# Editing a minibinder against a thioesterase domain-containing protein

The target is a thioesterase domain-containing protein from Parmeliaceae.

Target sequence: MAESKPTALTLAKDFVEALLAGSHDHGFDYELCKAMTVVSASLDPNPRAATRLTVTLAMCNLSGTLHGGAISTLFDVCTTVALATARREGFWEMAGVTRTLSTTCLLPVFPGEEIEIVGEVVQIGKKLAHILAKMTLVRNGKLLATGVHDKANIDPPAAIFGLTSKL

Starting binder sequence: SAEEARFVIHAASYNAYYAGHDPDDFKSAKIRREGDSYIVTVTTKDGEVQVYEVPELQVEAADALLR

Predicted structure:
């Protein structure tokens, strides 16, 4: 019997939905995750996902531009969405933890503008993943920010689940 | 439940990593409930015993990522 496999897009959307469900409307990144839509994802040649959102005033700093901390948070989430499409049993099940996250802000981003964030996994092994982030303005493709996310895999061995007892 | 134990072990793995341990070294575990926490006693592949306190709230937060 042939089994249907989910697409990379479905995996990326499911991951975002799982993040929203876990935050219960009070997580640090809840409003950013709620505002985003996954618009594409693929595994070939590398795991890659693109998300879009419209910047709201609540996401901005006192100068009226998208807060650098919000950009960093979007990069954290969106690079992990890309990695999530490559997850499977025994491979990055927990989606890892951040070792480093670097954000370079290049141009101001204003409330009401629609932006796209692309995460692309350029190297992933058993222990480490190196993921690039790029933020562009949807209306003209102008580059707004770049980032790099290095994640560590913290999965325990799968065998532990058969060797766990409750007292 | 087996599902609950899975989430508890994953939460313990987070705690182990930040304590400077490598969760890949885990071999087996025993879980007991104590108040509003789980106490996870891990035996590593080389026989070392590690004990992690995992608050119930931590398990709830980890659940969303493993669905």
């Amino acid at each position: 019997m042939a089994e249907s496999k989910p697409t990379a897009l479905t995996l990326a959307k499911d991951f975002v939905e799982a993040l929203l469900a876990g935050s219960h409307d009070h997580g640090f990144d809840y409003e950013l995750c709620k505002a985003m839509t996954v618009v594409s994802a693929s595994l070939d040649p590398n795991p890659r996902a693109a998300t879009r959102l419209t910047v709201t005033l609540a996401m901005c700093n006192l100068s009226g531009t998208l807060h650098g901390g919000a950009i960093s948070t979007l990069f954290d989430v969106c690079t992990t969405v890309a990695l999530a499409t490559a997850r499977r049993e025994g491979f990055w099940e927990m989606a890892g933890v951040t070792r480093t996250l670097s954000t370079t802000c290049l141009l101001p981003v204003f409330p009401g503008e629609e932006i796209e964030i692309v995460g692309e996994v350029v190297q992933i092994g058993k222990k480490l993943a190196h993921i690039l982030a790029k933020m562009t303005l949807v209306r003209n493709g102008k580059l707004l920010a770049t980032g790099v996310h290095d994640k560590a895999n913290i999965d325990p061995p799968a065998a532990i689940f058969g060797l766990t007892s409750k007292l | 439940s087996a599902e609950e134990a899975r989430f508890v072990i994953h939460a313990a793995s987070y705690n182990a990593y930040y304590a400077g341990h490598d969760p890949d070294d885990f071999k087996s575990a025993k879980i007991r409930r104590e108040g509003d926490s789980y106490i996870v006693t891990v035996t590593t592949k080389d026989g070392e015993v590690q004990v992690y306190e995992v608050p119930e709230l931590q398990v709830e937060a980890a659940d969303a990522l493993l669905r």

All structures and outcomes here are computed predictions, and none has been checked by experiment.

## Step 1: D24G and A64M

The binder edits D24G and A64M are predicted to be neutral together. Glycine gives up the salt bridges from loop residue D24 to target K126 and K127. In helix 2, methionine reaches target H24, while neighboring binder L65 loses its contacts with target F15 and R87. Gains and losses may cancel, and the starting design stays.

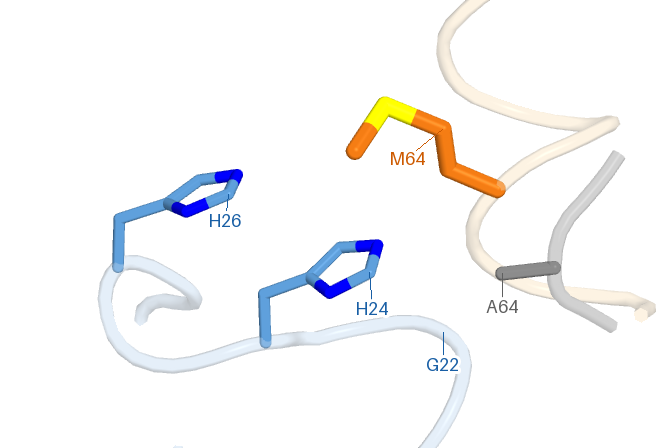
A64M near target G22, H24 and H26, with the old binder laid onto the new pose, the old side chain in gray, the new in orange and target residues in blue. Throughout, dashed lines are the polar contacts of just the one model drawn; only those that persist from model to model count as bonds in the text.

## Step 2: I9Y and Y14F

The predicted effect of I9Y with Y14F is negative. Both sit in helix 1, where I9 nestles among target P156, I160, F161 and T164, and Y14 lies against target V97 and I154. The variant cannot be placed reliably on the target. Tyrosine may be too bulky for the isoleucine's site, though the hydroxyl lost at position 14 could also matter.

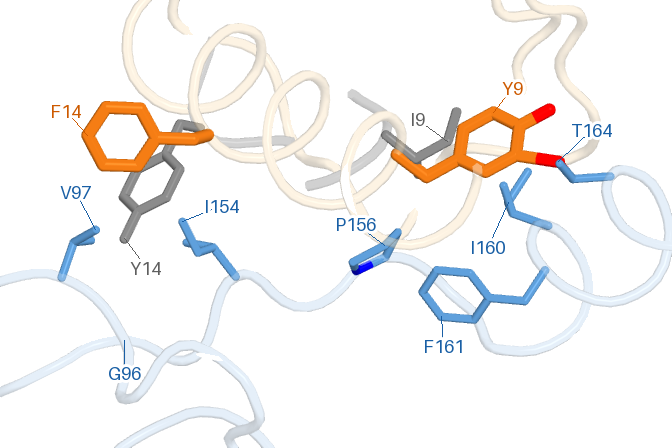
I9Y and Y14F with target V97, I154, P156, I160 and F161.

## Step 3: H10F and Y14H

H10F with Y14H is predicted to be harmless, without improving on the start. In helix 1, phenylalanine keeps the histidine's contacts with target M94, P156 and F161 and adds E93 and D155. The smaller ring at position 14 still meets target I154 but leaves V97, so one position's gain may offset the other's loss.

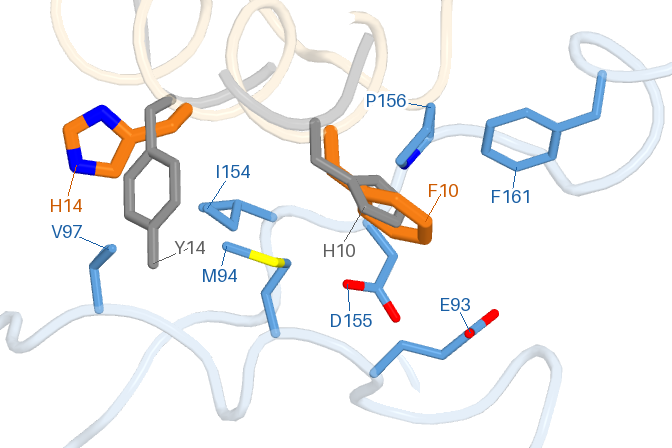
H10F and Y14H with target E93, M94, V97, I154 and F161.

## Step 4: D22R and L65V

D22R and L65V leave the predicted stability of the complex about where it was. Arginine replaces a loop salt bridge to target K127 with a close approach of like charges. Valine trades target F15 for M94 and retains the backbone hydrogen bond to R87. The tolerated charge reversal suggests that the salt bridge contributes little, as is common for exposed ion pairs.

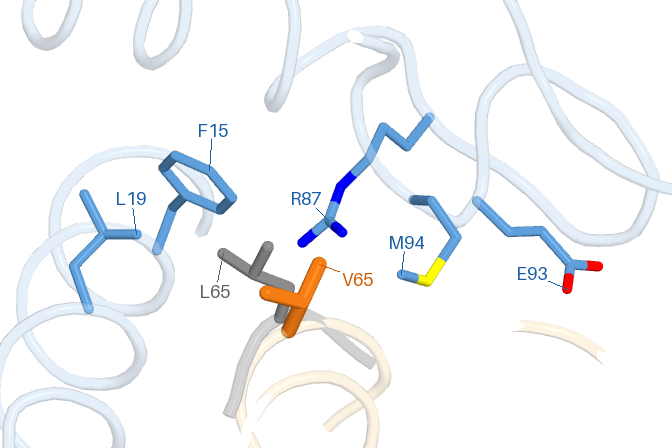
L65V with target F15, R87 and M94.

## Step 5: S13G and D24Y

S13G with D24Y underperforms the starting design in silico. Serine in helix 1 rests on target P156, whereas glycine only grazes I154. Tyrosine exchanges the loop's salt bridges to target K126 and K127 for packing against K126 and P157. Step 1 tolerated losing those bridges, so suspicion falls on the helix-weakening glycine or the tyrosine's bulk.

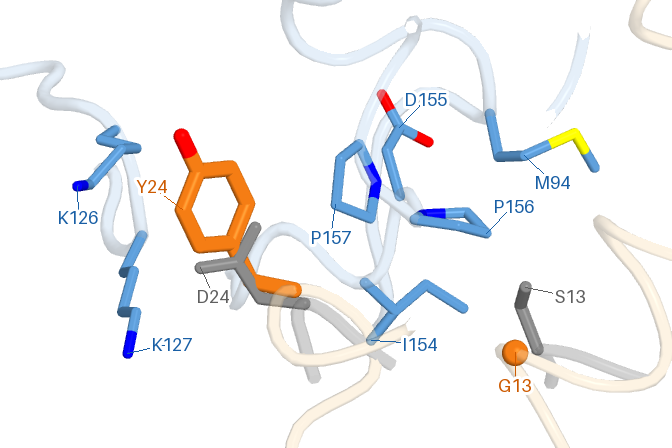
D24Y and S13G with target K126, K127, I154, P156 and P157.

## Step 6: K30T and A64L

The pair K30T and A64L is predicted to be neutral. Threonine in strand 1 largely gives up the lysine's contact with target L167, and leucine only brushes target A18, A21 and H26. As in step 1, a larger residue at position 64 accompanies the loss of binder L65's contacts with target F15 and R87, which hints that helix 2 shifts to make room.

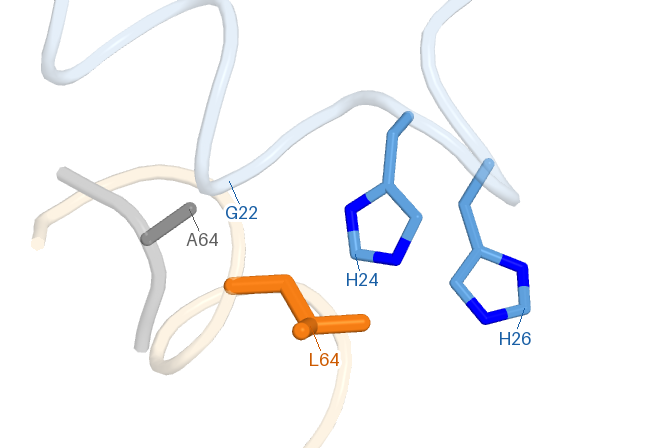
A64L near target G22, H24 and H26, with the old binder laid onto the new pose.

## Step 7: Y17E and K30R

Y17E and K30R together are predicted to destabilize the complex. Y17, in helix 1, covers target V97, A152 and I154 and hydrogen-bonds to R99, while K30 leans on target L167. The variant has no dependable pose. Lysine to arginine is conservative, so the likelier cause is replacing a ring with a charge on a largely nonpolar patch.

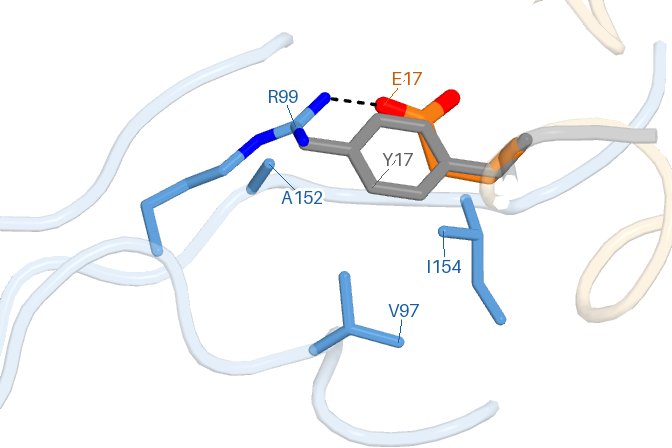
Y17E with target V97, R99, A152 and I154.

## Step 8: D24E and P55L

D24E with P55L is predicted to stabilize the complex greatly, and this variant becomes the best design so far. The longer glutamate keeps the salt bridge to target K126 but drops the one to K127. Position 55, in strand 3, has no lasting target contact as either proline or leucine. Elsewhere, binder H10 gains target D155, binder L65 gains M94, and binder Y17 loses its hydrogen bond to R99.

These contacts do not explain so large a gain. Leucine restores a backbone NH that proline lacks and might improve the binder's fold, but the pair does not separate the two effects.

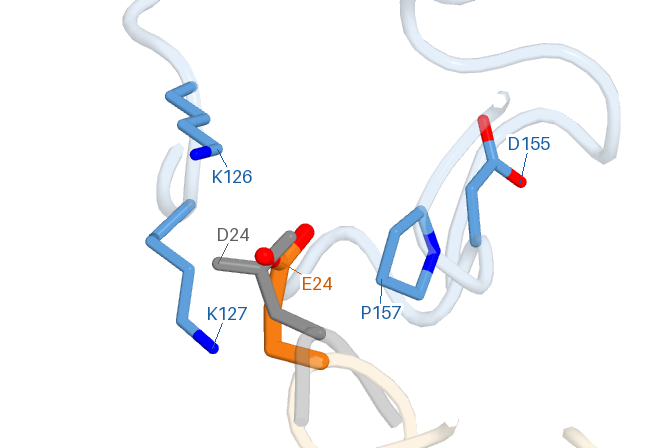
D24E with target K126, K127, D155 and P157.

## Step 9: S13L and L65V

S13L with L65V is predicted to be strongly deleterious relative to the new best design. Before the edits, S13 touches target P156 and L65 contacts target F15, M94 and R87; afterward, no convincing pose emerges. L65V was tolerated in step 4, albeit in a different background, which suggests that leucine is too large for position 13.

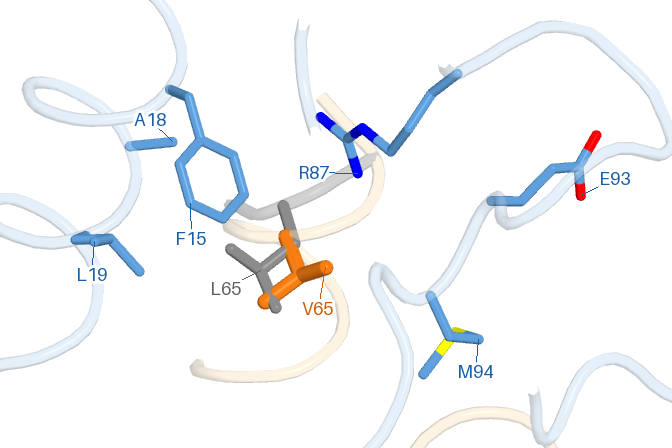
L65V with target F15, R87, E93 and M94.

## Step 10: H10F and F26Y

The combination of H10F and F26Y is predicted to be harmful. Phenylalanine preserves the packing at position 10 but cannot make the hydrogen bond that H10 forms with target E93. In the loop, tyrosine meets target P156 and I160 just as F26 does. Binder Y17 regains its bond to target R99, while binder S13 and K30 lose target P156 and L167. Given step 3, the new hydroxyl beside nonpolar residues is a plausible culprit.

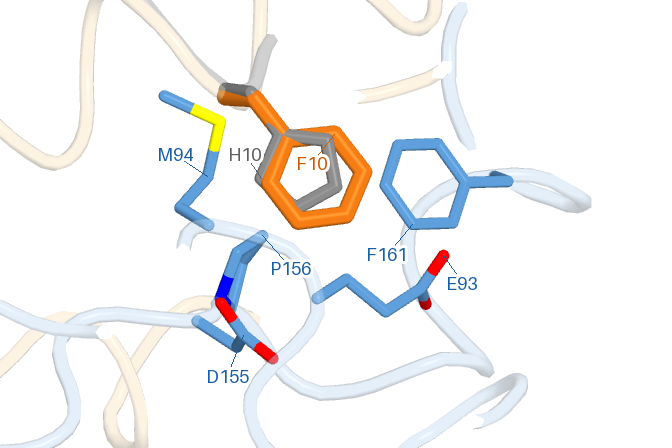
H10F with target E93, M94, D155, P156 and F161.

## Step 11: H10F and E24D

H10F with E24D performs about as well in silico as the best design so far, which is retained. Phenylalanine again keeps the packing without the hydrogen bond to target E93. Aspartate holds the salt bridge to target K126 and touches K127. Undoing D24E has no evident cost here, which points toward P55L as the source of the gain in step 8, unless H10F masks a loss.

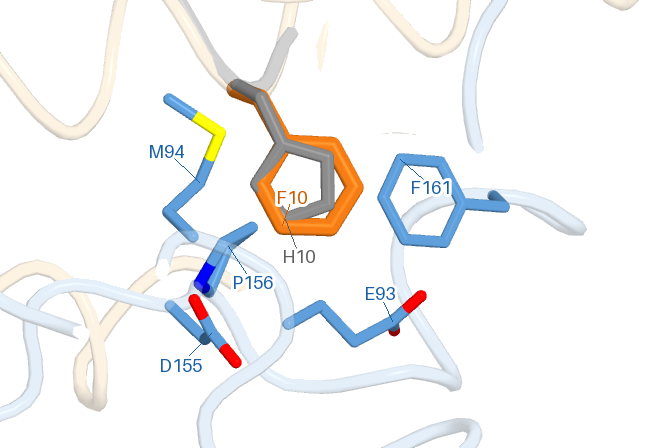
H10F beside target E93, M94, D155, P156 and F161.

## Step 12: S13E and E24D

The predicted effect of S13E with E24D is strongly negative. The parent has S13 against target P156 and E24 paired with target K126, but the variant's position on the target is uncertain. Since E24D was tolerated in step 11, S13E is the probable cause. Leucine and glutamate differ in chemistry yet are both larger than serine, suggesting limited room.

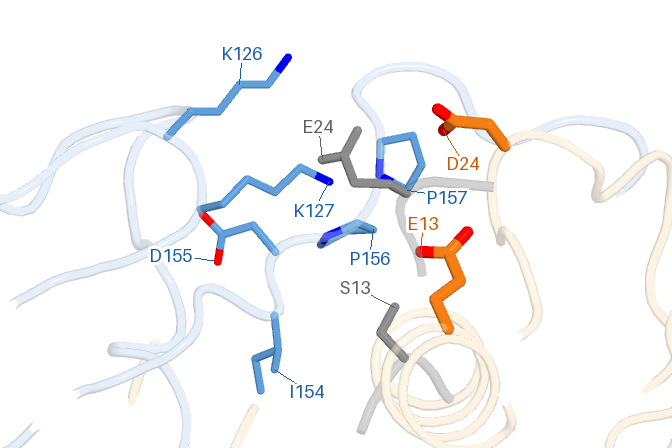
S13E and E24D with target K126, K127, I154 and P156.

## Step 13: A2L and L57A

A2L and L57A are predicted to make little difference. Position 2, at the start of helix 1, makes no persistent target contact with either side chain. In helix 2, alanine removes only a glancing contact with target H26. Both positions appear peripheral, and neither edit is kept.

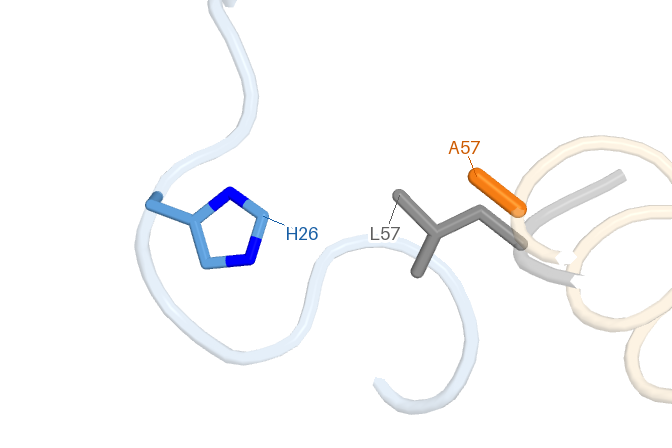
L57A near target H26.

## Step 14: P23Y and K30Y

P23Y with K30Y underperforms the best design so far in silico. Tyrosine 23 keeps the proline's contact with target I154, adds D155 and hydrogen-bonds to the N153 backbone. Tyrosine 30 touches target S165 as well as L167. However, binder D22 loses its salt bridge to target K127, and binder E24 switches from K126 to K127. Removing proline may reshape or loosen the loop enough to outweigh the added contacts.

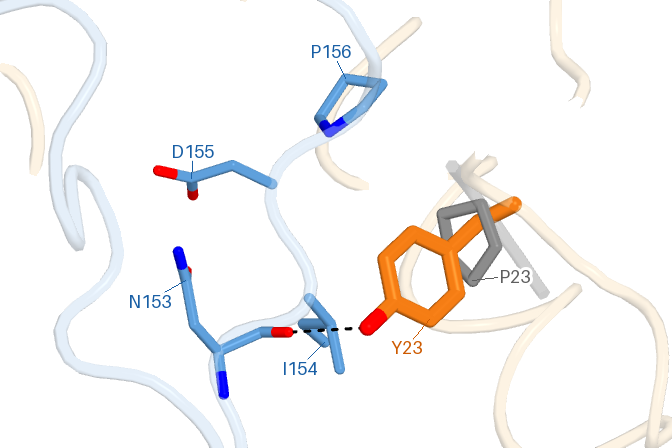
P23Y with target N153, I154, D155 and P156.

## Step 15: H10W and A29V

H10W and A29V are predicted to destabilize the complex severely. Tryptophan packs against the same target residues as histidine but lacks the bond to E93. A29, in strand 1, forms backbone hydrogen bonds with target L163 and S165; with valine these give way to contacts with I160 and T164. Binder I9 also loses target P156 and I160, and binder S28 loses L163. Either larger side chain could be prying apart the strand pairing and the nonpolar cluster beside it.

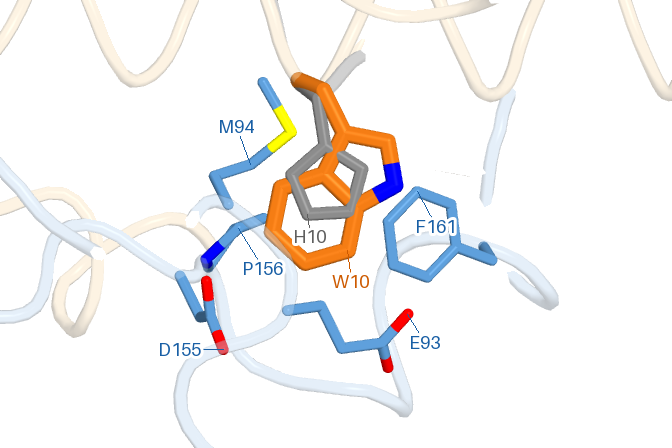
H10W with target E93, M94, D155, P156 and F161.

## Step 16: A5D and T41V

A5D with T41V is predicted to be beneficial, and both edits join D24E and P55L in the best design so far. Neither original residue has a steady target contact. Now aspartate in helix 1 meets target T164, and valine in strand 2 meets target L167, although binder I9 loses T164 and binder S13 loses P156. Valine suits both a strand and a leucine neighbor, and aspartate may complement nearby target K166, though no salt bridge is seen. Either could account for the gain.

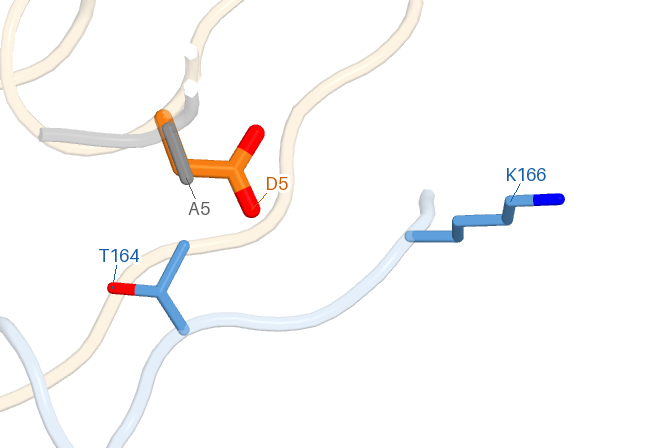
A5D with target T164 and K166.

## Step 17: D5L and K27N

The predicted effect of D5L with K27N is negative. Leucine touches target K166 as well as T164, while position 27 in strand 1 only skims target I160 and L163 with either residue. Binder I9 and S13 recover the contacts lost in step 16, but binder V41 loses target L167. That loss, or removal of the negative charge near K166, may explain the decline.

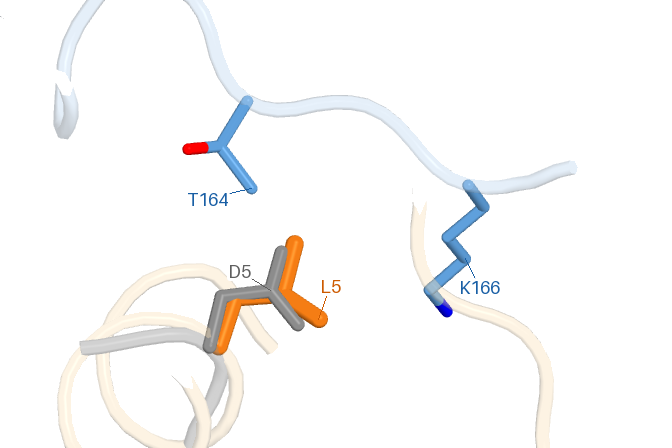
D5L with target T164 and K166.

## Step 18: H10F and E34D

H10F with E34D is predicted to be neutral. Position 10 again keeps its packing and gives up the bond to target E93, and position 34 in strand 1 stays clear of the target. Binder S13 gains contacts with target P156 and the I154 backbone, while binder F26 loses P156. The recurring tolerance of H10F suggests that a well-fitting ring matters more than the hydrogen bond.

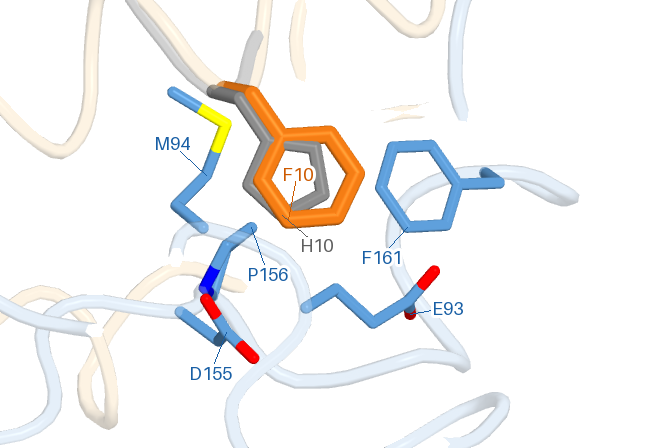
H10F among target E93, M94, D155, P156 and F161.

## Step 19: Y14R and D46S

Y14R and D46S are predicted to be harmless but bring no gain, so neither is kept. Like histidine in step 3, arginine holds target I154 and releases V97, perhaps packing through its aliphatic stem. Loop position 46 has no sustained target contact before or after. Binder S13 gains target P156 and a hydrogen bond to the I154 backbone, which may compensate.

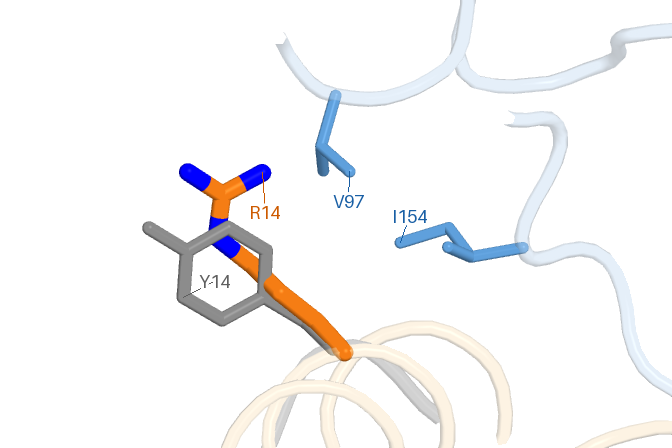
Y14R with target V97 and I154.

## The resulting design

The best design overall comes from step 16 and carries A5D, D24E, T41V and P55L. It far outperforms the start in silico, and its interface is modelled with confidence.

Final binder sequence: SAEEDRFVIHAASYNAYYAGHDPEDFKSAKIRREGDSYIVVVTTKDGEVQVYEVLELQVEAADALLR

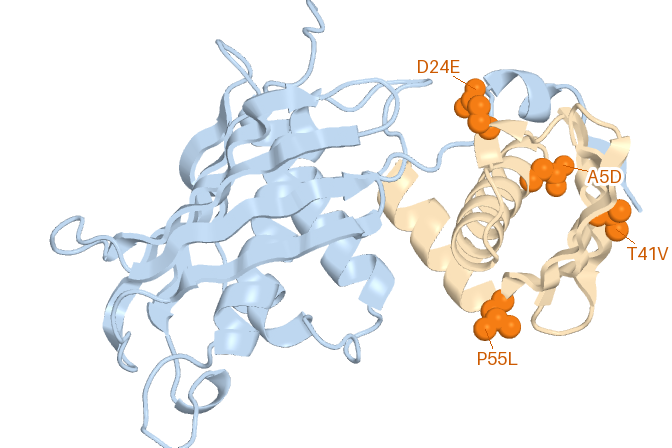
The whole final complex, with the target in pale blue, the binder in pale orange and side chains that differ from the start as orange spheres.

## What this target wants from a binder

The predictions favor a helix that lays nonpolar and aromatic side chains across target M94, V97, I154, P156, I160 and F161. On the binder, this means isoleucine at 9, histidine or phenylalanine at 10, a small serine at 13 and tyrosine at 17, supported by P23 and F26 in the loop. Position 14 also accepts histidine or arginine.

They also favor a binder strand whose backbone, at A29 and I31, pairs with target L163, S165 and L167. Nearby, aspartate at 5 and valine at 41 are favored as a pair. Leucine at 55 may help indirectly. Binder R6 and E24 supply charges complementary to target E93 and K126, although the loop's salt bridges appear dispensable, and binder L65 and L66 add nonpolar contact around target M94.

The edits to avoid, each inferred from paired changes, are extra bulk at 9, 13 or 29, tryptophan at 10, glycine at 13, glutamate at 17, and tyrosine at 23 or 26. For predicted binding to this target, preserving the close fit of the helix and strand appears to matter more than adding contacts.